Side-chain changes in a nanobody designed against SlmA

The surface this nanobody covered on SlmA, a nucleoid occlusion factor from Pseudomonadota, was almost entirely helical, with leucines, isoleucines and phenylalanines among glutamates and lysines. All the structures and binding effects here came from computer prediction, and none from the lab.

Target sequence: MNDAVQSSRSELKQSRRQAILEALAVQLEQHPGERITTAKLAASLGVSEAALYRHFPSKARMFEGLIEFAEDTVFGLIRKIVDEDDNALSRCEKIMALLMGFSAKNPGISSILVGVALTGETERLRQRVSQFFDRLETQFRQILRERELTLTEAGGRPVNETASLLVAVLEGHIQQFVRSGYRQSPLQGWDAKWQLISGMLRSYA

Starting nanobody: QVQLVESGGGLVQPGRSLRLSCAASGYDSVFFSMAWYRQAPGKQRELVASITFFGTANYADSVKGRFTISRDNGKNTVYLQMNSLKPEDTAVYYCNVEDDDYWGQGTQVTVSS

Folding the sequences together gives this model.
């Protein structure tokens, strides 16, 4: 990866886009319940609104960019978890902890993921968030299906329902975090909660 | 708990380049600002470059324009591209998670004829 000239132009464009996304995330965290305007966002960066629009043609695209940034990060790390751990329940535990930890460190993005920051925004953004969680549910289904193929006893385990439940638990913890004004960590009591969940999953056969 | 492993150091001639890598374990470390520091013999550690989770970079004046910090959040890895190396860049380079004061073991960079 030694295309230094092409990398420099790409890094500059990426840096500008990432700075805009960072400013959006900060505004959402620092000003909960406030409508984000492109004028306020531009002011926080010391640039014109036209400078924002050179990188994102609309506020909706800025929100989508932030969701995509979060998605790329999270699913890159999920791939590492899957590559480095071959135990299905351990993979699920680590993925759950990753999402809750990500959310705890990114309150602004968390408010997008639970829909609170999307009030008054286009329906397309809620659909984009739905796609994020659908992808996550698919990841849990894949892990749990592989477990079923490796077990010697046909368990009849409800793979789809289990994956759906894990996503619901994640969404619930993120909602509690946002609803509490970021005071209730999504990771609160997680080790004990995972012992309960995994105990039920192990006994189901 | 975060573990940091630096790599990419070595002996190079002045004017050449090196690329350092810092692989972090503990997946929540990606959500923090990351930094490269260096320590020459007999000197205190000094900040070289830092980068936020979103990719906003800052540089020490002594390396601005020659060094580039970057990160790949999906790989939980931070890089330092060091171009136009000078003998005064000779140091042990350390990776750091700024919020939690975690440090790697360091990688030696030696720039000499």
């Amino acid at each position: 990866m030694n295309d230094a000239v092409q990398s420099s132009r790409s890094e500059l464009k990426q840096s500008r886009r990432q700075a805009i996304l960072e400013a959006l995330a900060v505004q959402l965290e620092q000003h909960p319940g406030e409508r984000i305007t492109t004028a306020k966002l531009a002011a926080s960066l010391g640039v014109s609104e036209a400078a924002l629009y050179r990188h994102f043609p609309s506020k909706a695209r800025m929100f989508e960019g932030l969701i995509e940034f979060a998605e790329d990060t999270v699913f890159g790390l999920i791939r590492k978890i899957v590559d480095e751990d071959d135990n299905a329940l351990s993979r699920c535990e680590k993925i759950m902890a990753l999402l809750m930890g990500f959310s705890a460190k990114n309150p602004g993005i968390s408010s997008i993921l639970v829909g609170v920051a999307l009030t008054g925004e286009t329906e397309r953004l809620r659909q984009r968030v739905s796609q994020f969680f659908d992808r996550l549910e698919t990841q849990f289904r894949q892990i749990l299906r592989e477990r079923e193929l490796t077990l010697t006893e046909a368990g009849g385990r409800p793979v789809n329902e289990t994956a759906s439940l894990l996503v619901a638990v994640l969404e619930g913890h993120i909602q509690q975090f946002v609803r509490s004004g970021y005071r209730q960590s999504p990771l609160q009591g997680w080790d004990a909660k995972w012992q309960l969940i995994s105990g039920m999953l192990r006994s189901y056969a | 708990q975060v573990q940091l492993v630096e790599s990419g150091g070595g002996l190079v001639q002045p004017g050449r380049s090196l690329r350092l890598s810092c692989a972090a374990s503990g997946y929540d470390s990606v959500f923090f600002s990351m930094a490269w520091y260096r320590q020459a013999p007999g000197k205190q550690r000094e900040l070289v470059a830092s980068i936020t989770f979103f990719g906003t970079a800052n540089y020490a004046d002594s390396v601005k324009g020659r060094f580039t910090i970057s990160r790949d959040n999906g790989k939980n890895t931070v890089y330092l591209q060091m171009n136009s190396l000078k003998p005064e860049d000779t140091a042990v380079y350390y990776c750091n998670v700024e919020d939690d004061d975690y440090w790697g073991q360091g990688t030696q960079v030696t720039v000499s004829s």

Numbering ran sequentially along each chain, without an antibody scheme. At the outset, the binder's CDR1 lay along the target from Leu77 to Lys105, while CDR2 covered the area around Glu22 and Phe69. Each mutant was made from, and compared with, the best design so far, called the parent.

The F31Y mutant was predicted to bind less tightly than the parent. The binder's Phe31, in CDR1, had rested against the target's Leu77, Leu98, Gly101, Phe102 and Lys105. With tyrosine there, no reliable binding pose emerged. The added hydroxyl may have been hard to accommodate in this mostly nonpolar patch as the binder then sat, and the substitution was dropped.

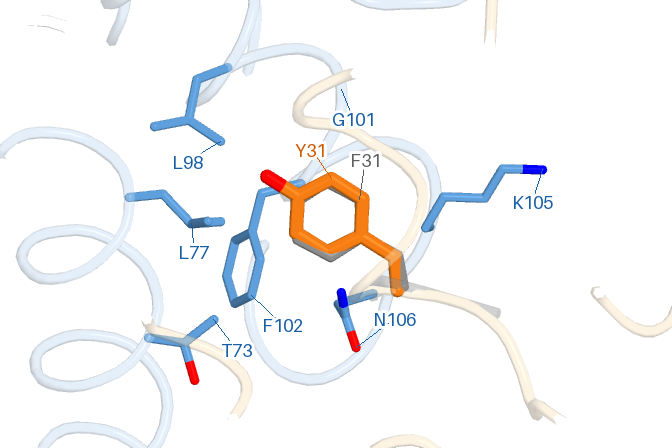
F31Y near the target's Leu77, Leu98, Phe102 and Lys105, with the old side chain gray, the new one orange and target residues blue. Dashes in these pictures mark polar contacts in a single prediction; the discussion ignores those that don't recur across predictions.

The D99E mutant bound about as well as the parent in the model. This CDR3 position had no lasting contact with SlmA as either acid, so the extra methylene presumably had little to act on. The parent stayed.

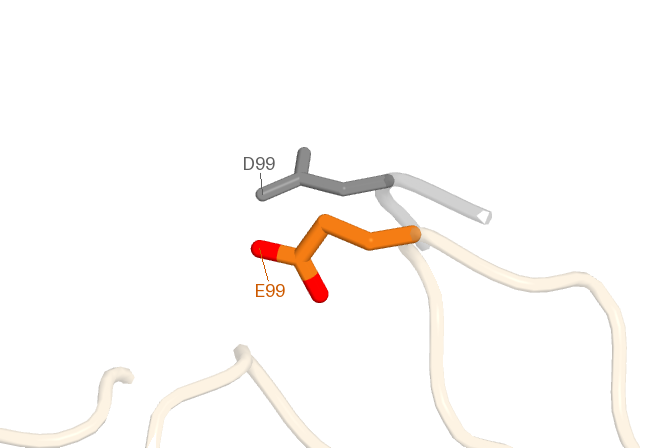
D99E, with no target residue near enough to draw.

With D28E, F31Y and T56V present, the binder's predicted hold tightened. In CDR2, Thr56 had hydrogen-bonded to the target's Glu22, whereas the similarly shaped but nonpolar valine nestled against Gln18, Ala19 and Glu22. The binder's Tyr31 gave up the target's Leu77 and Leu98 but hydrogen-bonded to the backbone of Phe102. Position 28 in CDR1 stayed off the interface, while framework Thr68 gained a hydrogen bond to the target's Glu11. Since F31Y alone had hurt, its effect apparently depended on the accompanying changes. This mutant became the parent.

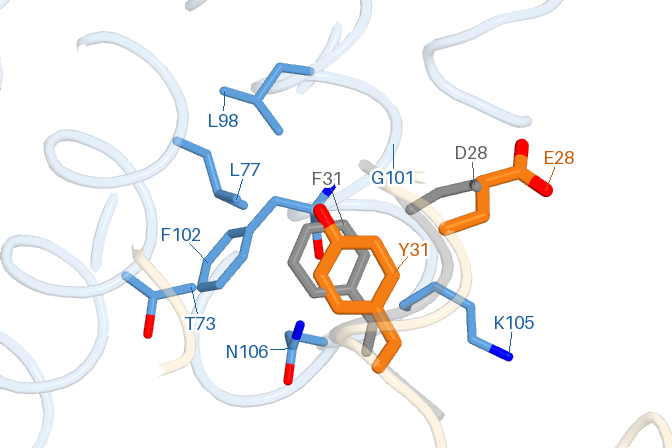
F31Y and D28E, with the target's Gly101, Phe102 and Lys105 among the residues drawn.

As a result of Y31F and V56T, computed affinity decreased. These reversions restored the original contacts at both positions and cost the binder's Thr68 its link to the target's Glu11. Only D28E remained, so it evidently could not account for the earlier gain by itself. The parent kept Tyr31 and Val56.

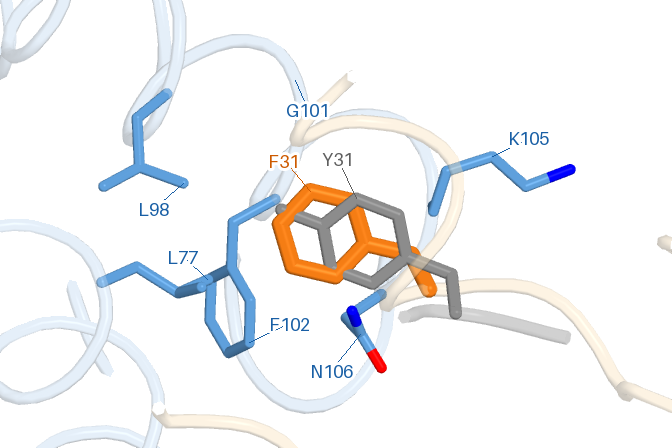
Y31F beside the target's Leu77, Leu98, Phe102 and Lys105.

The mutant combining T52D, G55P and V56F was expected to lose much of its affinity. No trustworthy pose was found. The binder's Thr52 had hydrogen-bonded to the target's Glu22, so aspartate probably set like charges together. Proline could also have strained CDR2 where glycine had grazed the target's Gln18, and phenylalanine may have overfilled valine's place. These possibilities could not be separated, and none of the substitutions was kept.

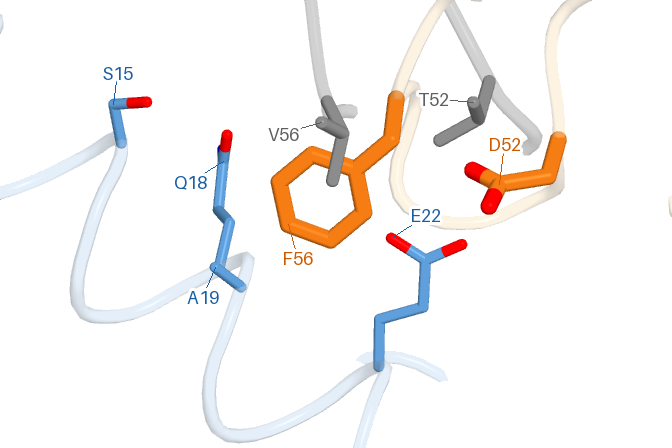
V56F and T52D by the target's Ser15, Gln18, Ala19 and Glu22.

The model estimated that Y31W, F53Y and A57G greatly diminished binding. The binder's Trp31 reached the target's Leu98 but lacked tyrosine's hydrogen bond to Phe102. In CDR2, Tyr53 kept phenylalanine's contacts with the target's Phe69, Thr73 and Phe102 and added Asn106, while Gly57 lost alanine's faint touch on Ser15. The binder's Thr68 also lost its hydrogen bond. Larger rings and a floppier backbone may have disturbed the fit, and the parent stood.

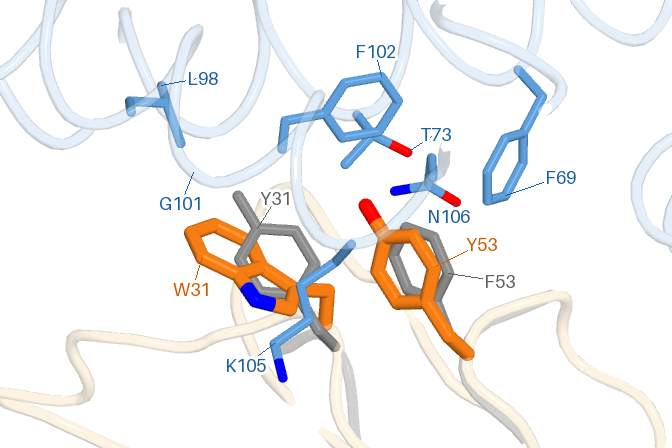
Y31W and F53Y near the target's Phe69, Thr73, Phe102 and Asn106.

The Y27H, Y31M and G55N mutant was predicted to bind far less tightly than the parent. In CDR1, Tyr27 had lain on the target's Leu77, Lys80 and Ile81 and hydrogen-bonded to Glu84, but the shorter histidine only brushed Lys80. The binder's Met31 held no stable contact, Asn55 merely skimmed the target's Gln18 and Phe69, and Thr68 let go of the target's Glu11. Losing both tyrosines plausibly unseated CDR1. The mutant was discarded.

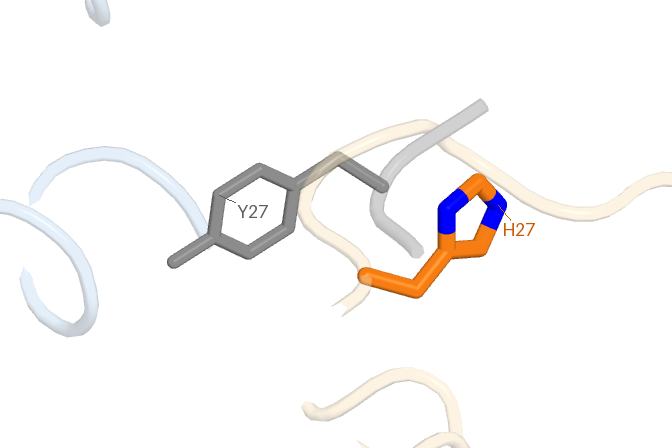
Y27H, with the old binder overlaid on the new pose and no target residue within drawing range.

The mutant carrying S29P, V30I and D99E bound better in the model. In CDR1, Ser29 had made no regular contact, whereas proline settled on the target's Thr73, Leu77 and Leu98. Position 30 lost its contact with Leu77, and position 99 still touched nothing consistently. The binder's Gly26 gained a backbone hydrogen bond to the target's Lys80, and Tyr27 shifted from Leu77 toward Glu84 and Lys94. Proline's rigid, nonpolar ring may have reshaped the loop helpfully, though it was never tested alone. All three substitutions passed into the new parent.

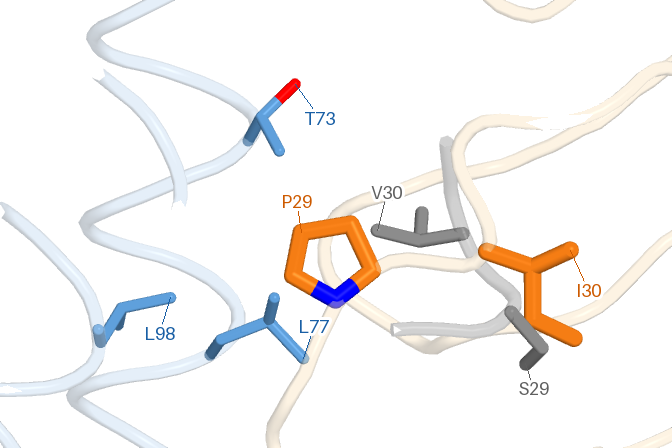
S29P and V30I near the target's Thr73, Leu77 and Leu98, with the old binder overlaid on the new pose.

With T52H, F53Y and G55H in place, the predicted hold loosened sharply. No dependable pose remained. In the parent, Thr52 had hydrogen-bonded to the target's Glu22, Phe53 had lain against Phe69 and Phe102, and Gly55 had just reached Gln18. Every replacement added bulk, so crowding in CDR2 was a reasonable guess. The parent was retained.

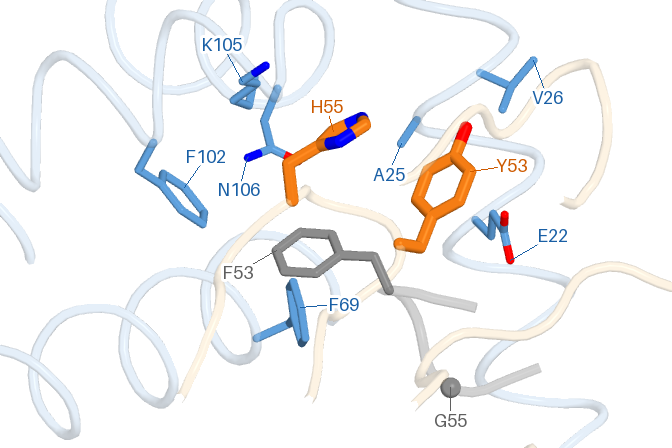
F53Y and G55H among the target's Glu22, Ala25, Phe69 and Phe102.

As a result of Y27I and Y31E, computed affinity fell steeply. The complex could not be modelled with confidence. The substitutions removed the binder's tyrosine hydrogen bonds to the target's Glu84 and the Phe102 backbone, along with both rings. Neither isoleucine nor charged glutamate could donate such a bond from its side chain, which may have outweighed any attraction of glutamate to the target's Lys105. Both tyrosines stayed.

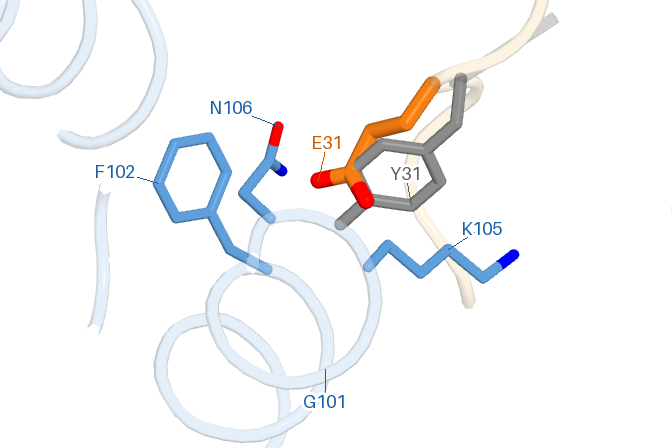
Y31E beside the target's Gly101, Phe102, Lys105 and Asn106.

The G26I and T52S mutant was expected to gain affinity. In CDR1, Gly26 had offered only a backbone hydrogen bond to the target's Lys80, whereas isoleucine spread over Leu77, Lys80, Ile81 and Glu84, taking over some of the binder's Tyr27 contacts. The binder's Ser52 preserved the hydrogen bond to the target's Glu22, and Phe53 picked up Thr73. Covering more nonpolar surface with isoleucine seemed the likelier cause, though serine could have contributed. This became the parent.

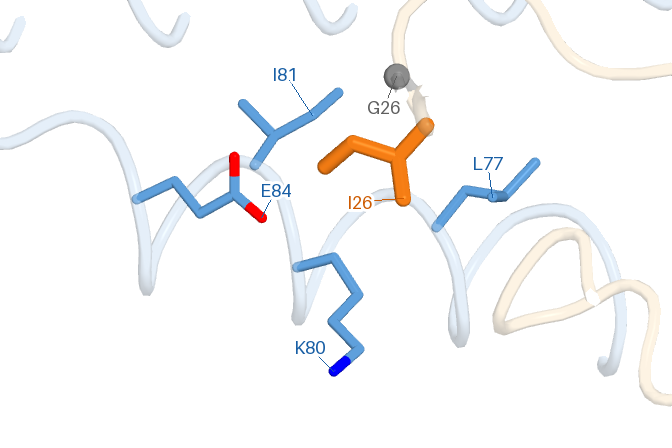
G26I against the target's Leu77, Lys80, Ile81 and Glu84.

The model estimated that F53D and F54T drastically diminished binding. It yielded no credible pose. The binder's Phe53 had covered the target's Phe69, Thr73 and Phe102, and Phe54 had fitted among Glu22, Ala25, Leu66, Phe69 and Ile109. Small polar side chains would probably have left this largely hydrophobic site unfilled, with aspartate adding a charge that was costly to bury. Neither was adopted.

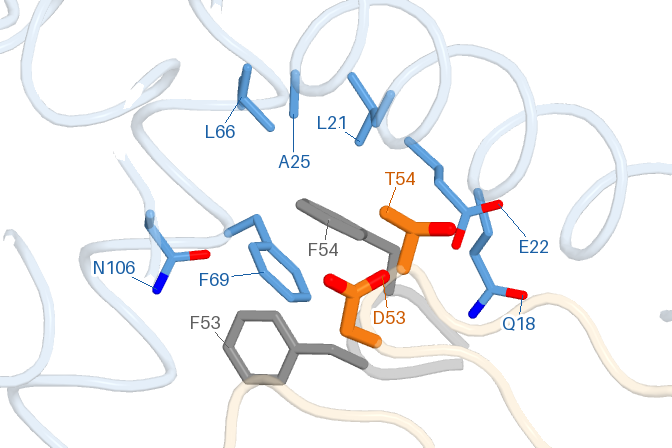
F54T and F53D, placed on the parent's pose, near the target's Leu21, Ala25, Leu66 and Phe69.

The S33G and E98K mutant was predicted to bind about as tightly as the parent. Neither position 33 in CDR1 nor position 98 in CDR3 engaged the target steadily before or after, which may explain why even a charge reversal was tolerated. The parent was unchanged.

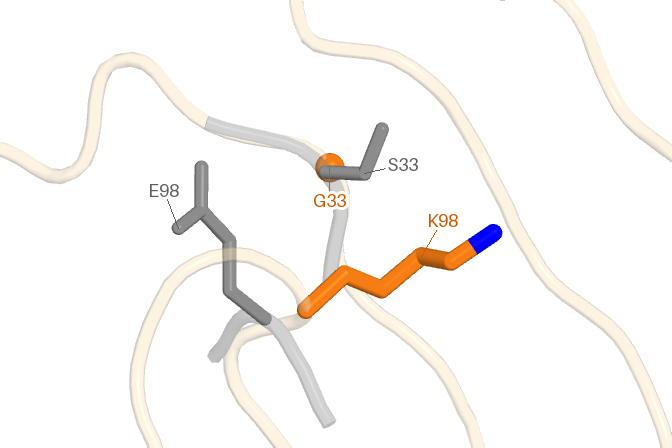
S33G and E98K, with no target residue close enough to show.

The S33G mutant bound about as well as the parent in the model. Position 33 again stayed clear of the target, and although the binder's Val56 lost touch with the target's Glu22, that seemed to cost little. Ser33 was retained.

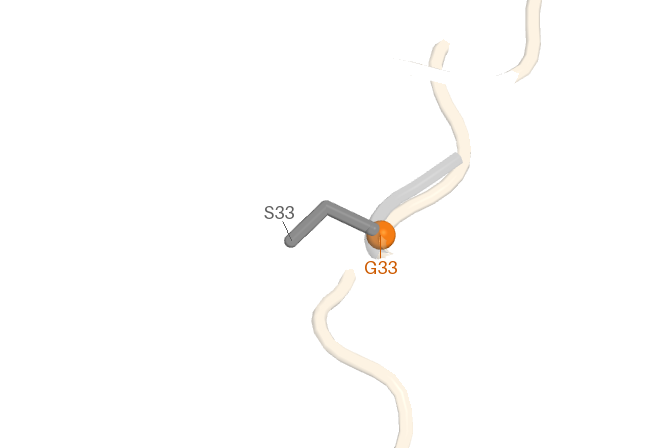
S33G, with no target residue near enough to appear.

With F32S present, the predicted hold tightened. The binder's Phe32, in CDR1, had leaned on the target's Lys105, while serine made no persistent contact. The contacts did not explain the gain, although shedding a bulky ring might have let the loop settle more comfortably. The substitution was kept.

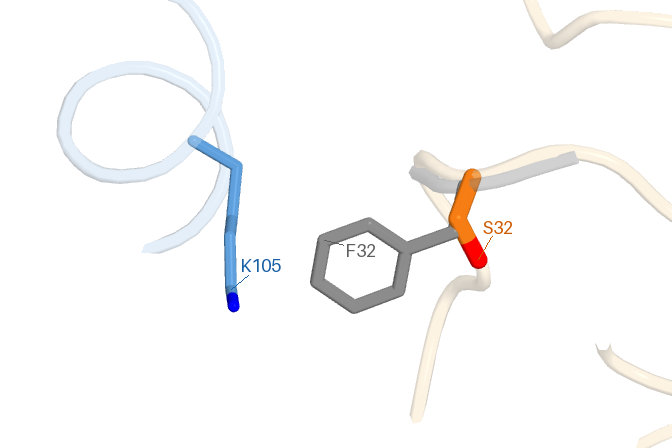
F32S near the target's Lys105.

The best design overall therefore carried G26I, D28E, S29P, V30I, F31Y, F32S, T52S, T56V and D99E. It had a confidently modelled interface and was predicted to bind far better than the starting nanobody.

Final nanobody: QVQLVESGGGLVQPGRSLRLSCAASIYEPIYSSMAWYRQAPGKQRELVASISFFGVANYADSVKGRFTISRDNGKNTVYLQMNSLKPEDTAVYYCNVEEDDYWGQGTQVTVSS

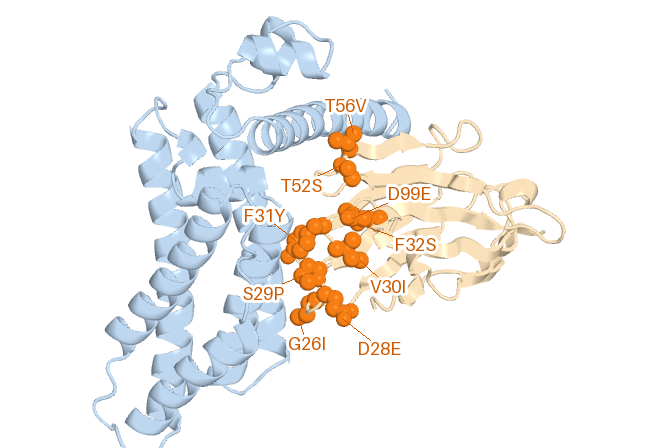
The whole final complex, with SlmA pale blue, the binder pale orange and side chains that differ from the start as orange spheres.

Taken together, the predictions favored a binder that gripped SlmA through CDR1 and CDR2, with no steady contact from CDR3. In CDR2, that meant phenylalanines at 53 and 54 on the hydrophobic patch around the target's Phe69, a small hydroxyl side chain at 52 for Glu22, and valine at 56 over Gln18 and Ala19. In CDR1, they favored isoleucine at 26 and proline at 29 against the target's Leu77, tyrosine at 27 to reach Ile81 and Glu84, and a small serine at 32. Tyrosine at 31 suited the target's Phe102 and Lys105, but only alongside other changes. The framework added hydrogen bonds from Thr68 to the target's Glu11 and from the Gly74 backbone to that of the target's Leu77.

The changes to avoid, with the caveat that they were tested in combinations, were charge or bulk at binder position 52, polar replacements at 53 and 54, anything displacing Gly55, a large ring at 56, and loss of the tyrosines at 27 and 31 once both were established.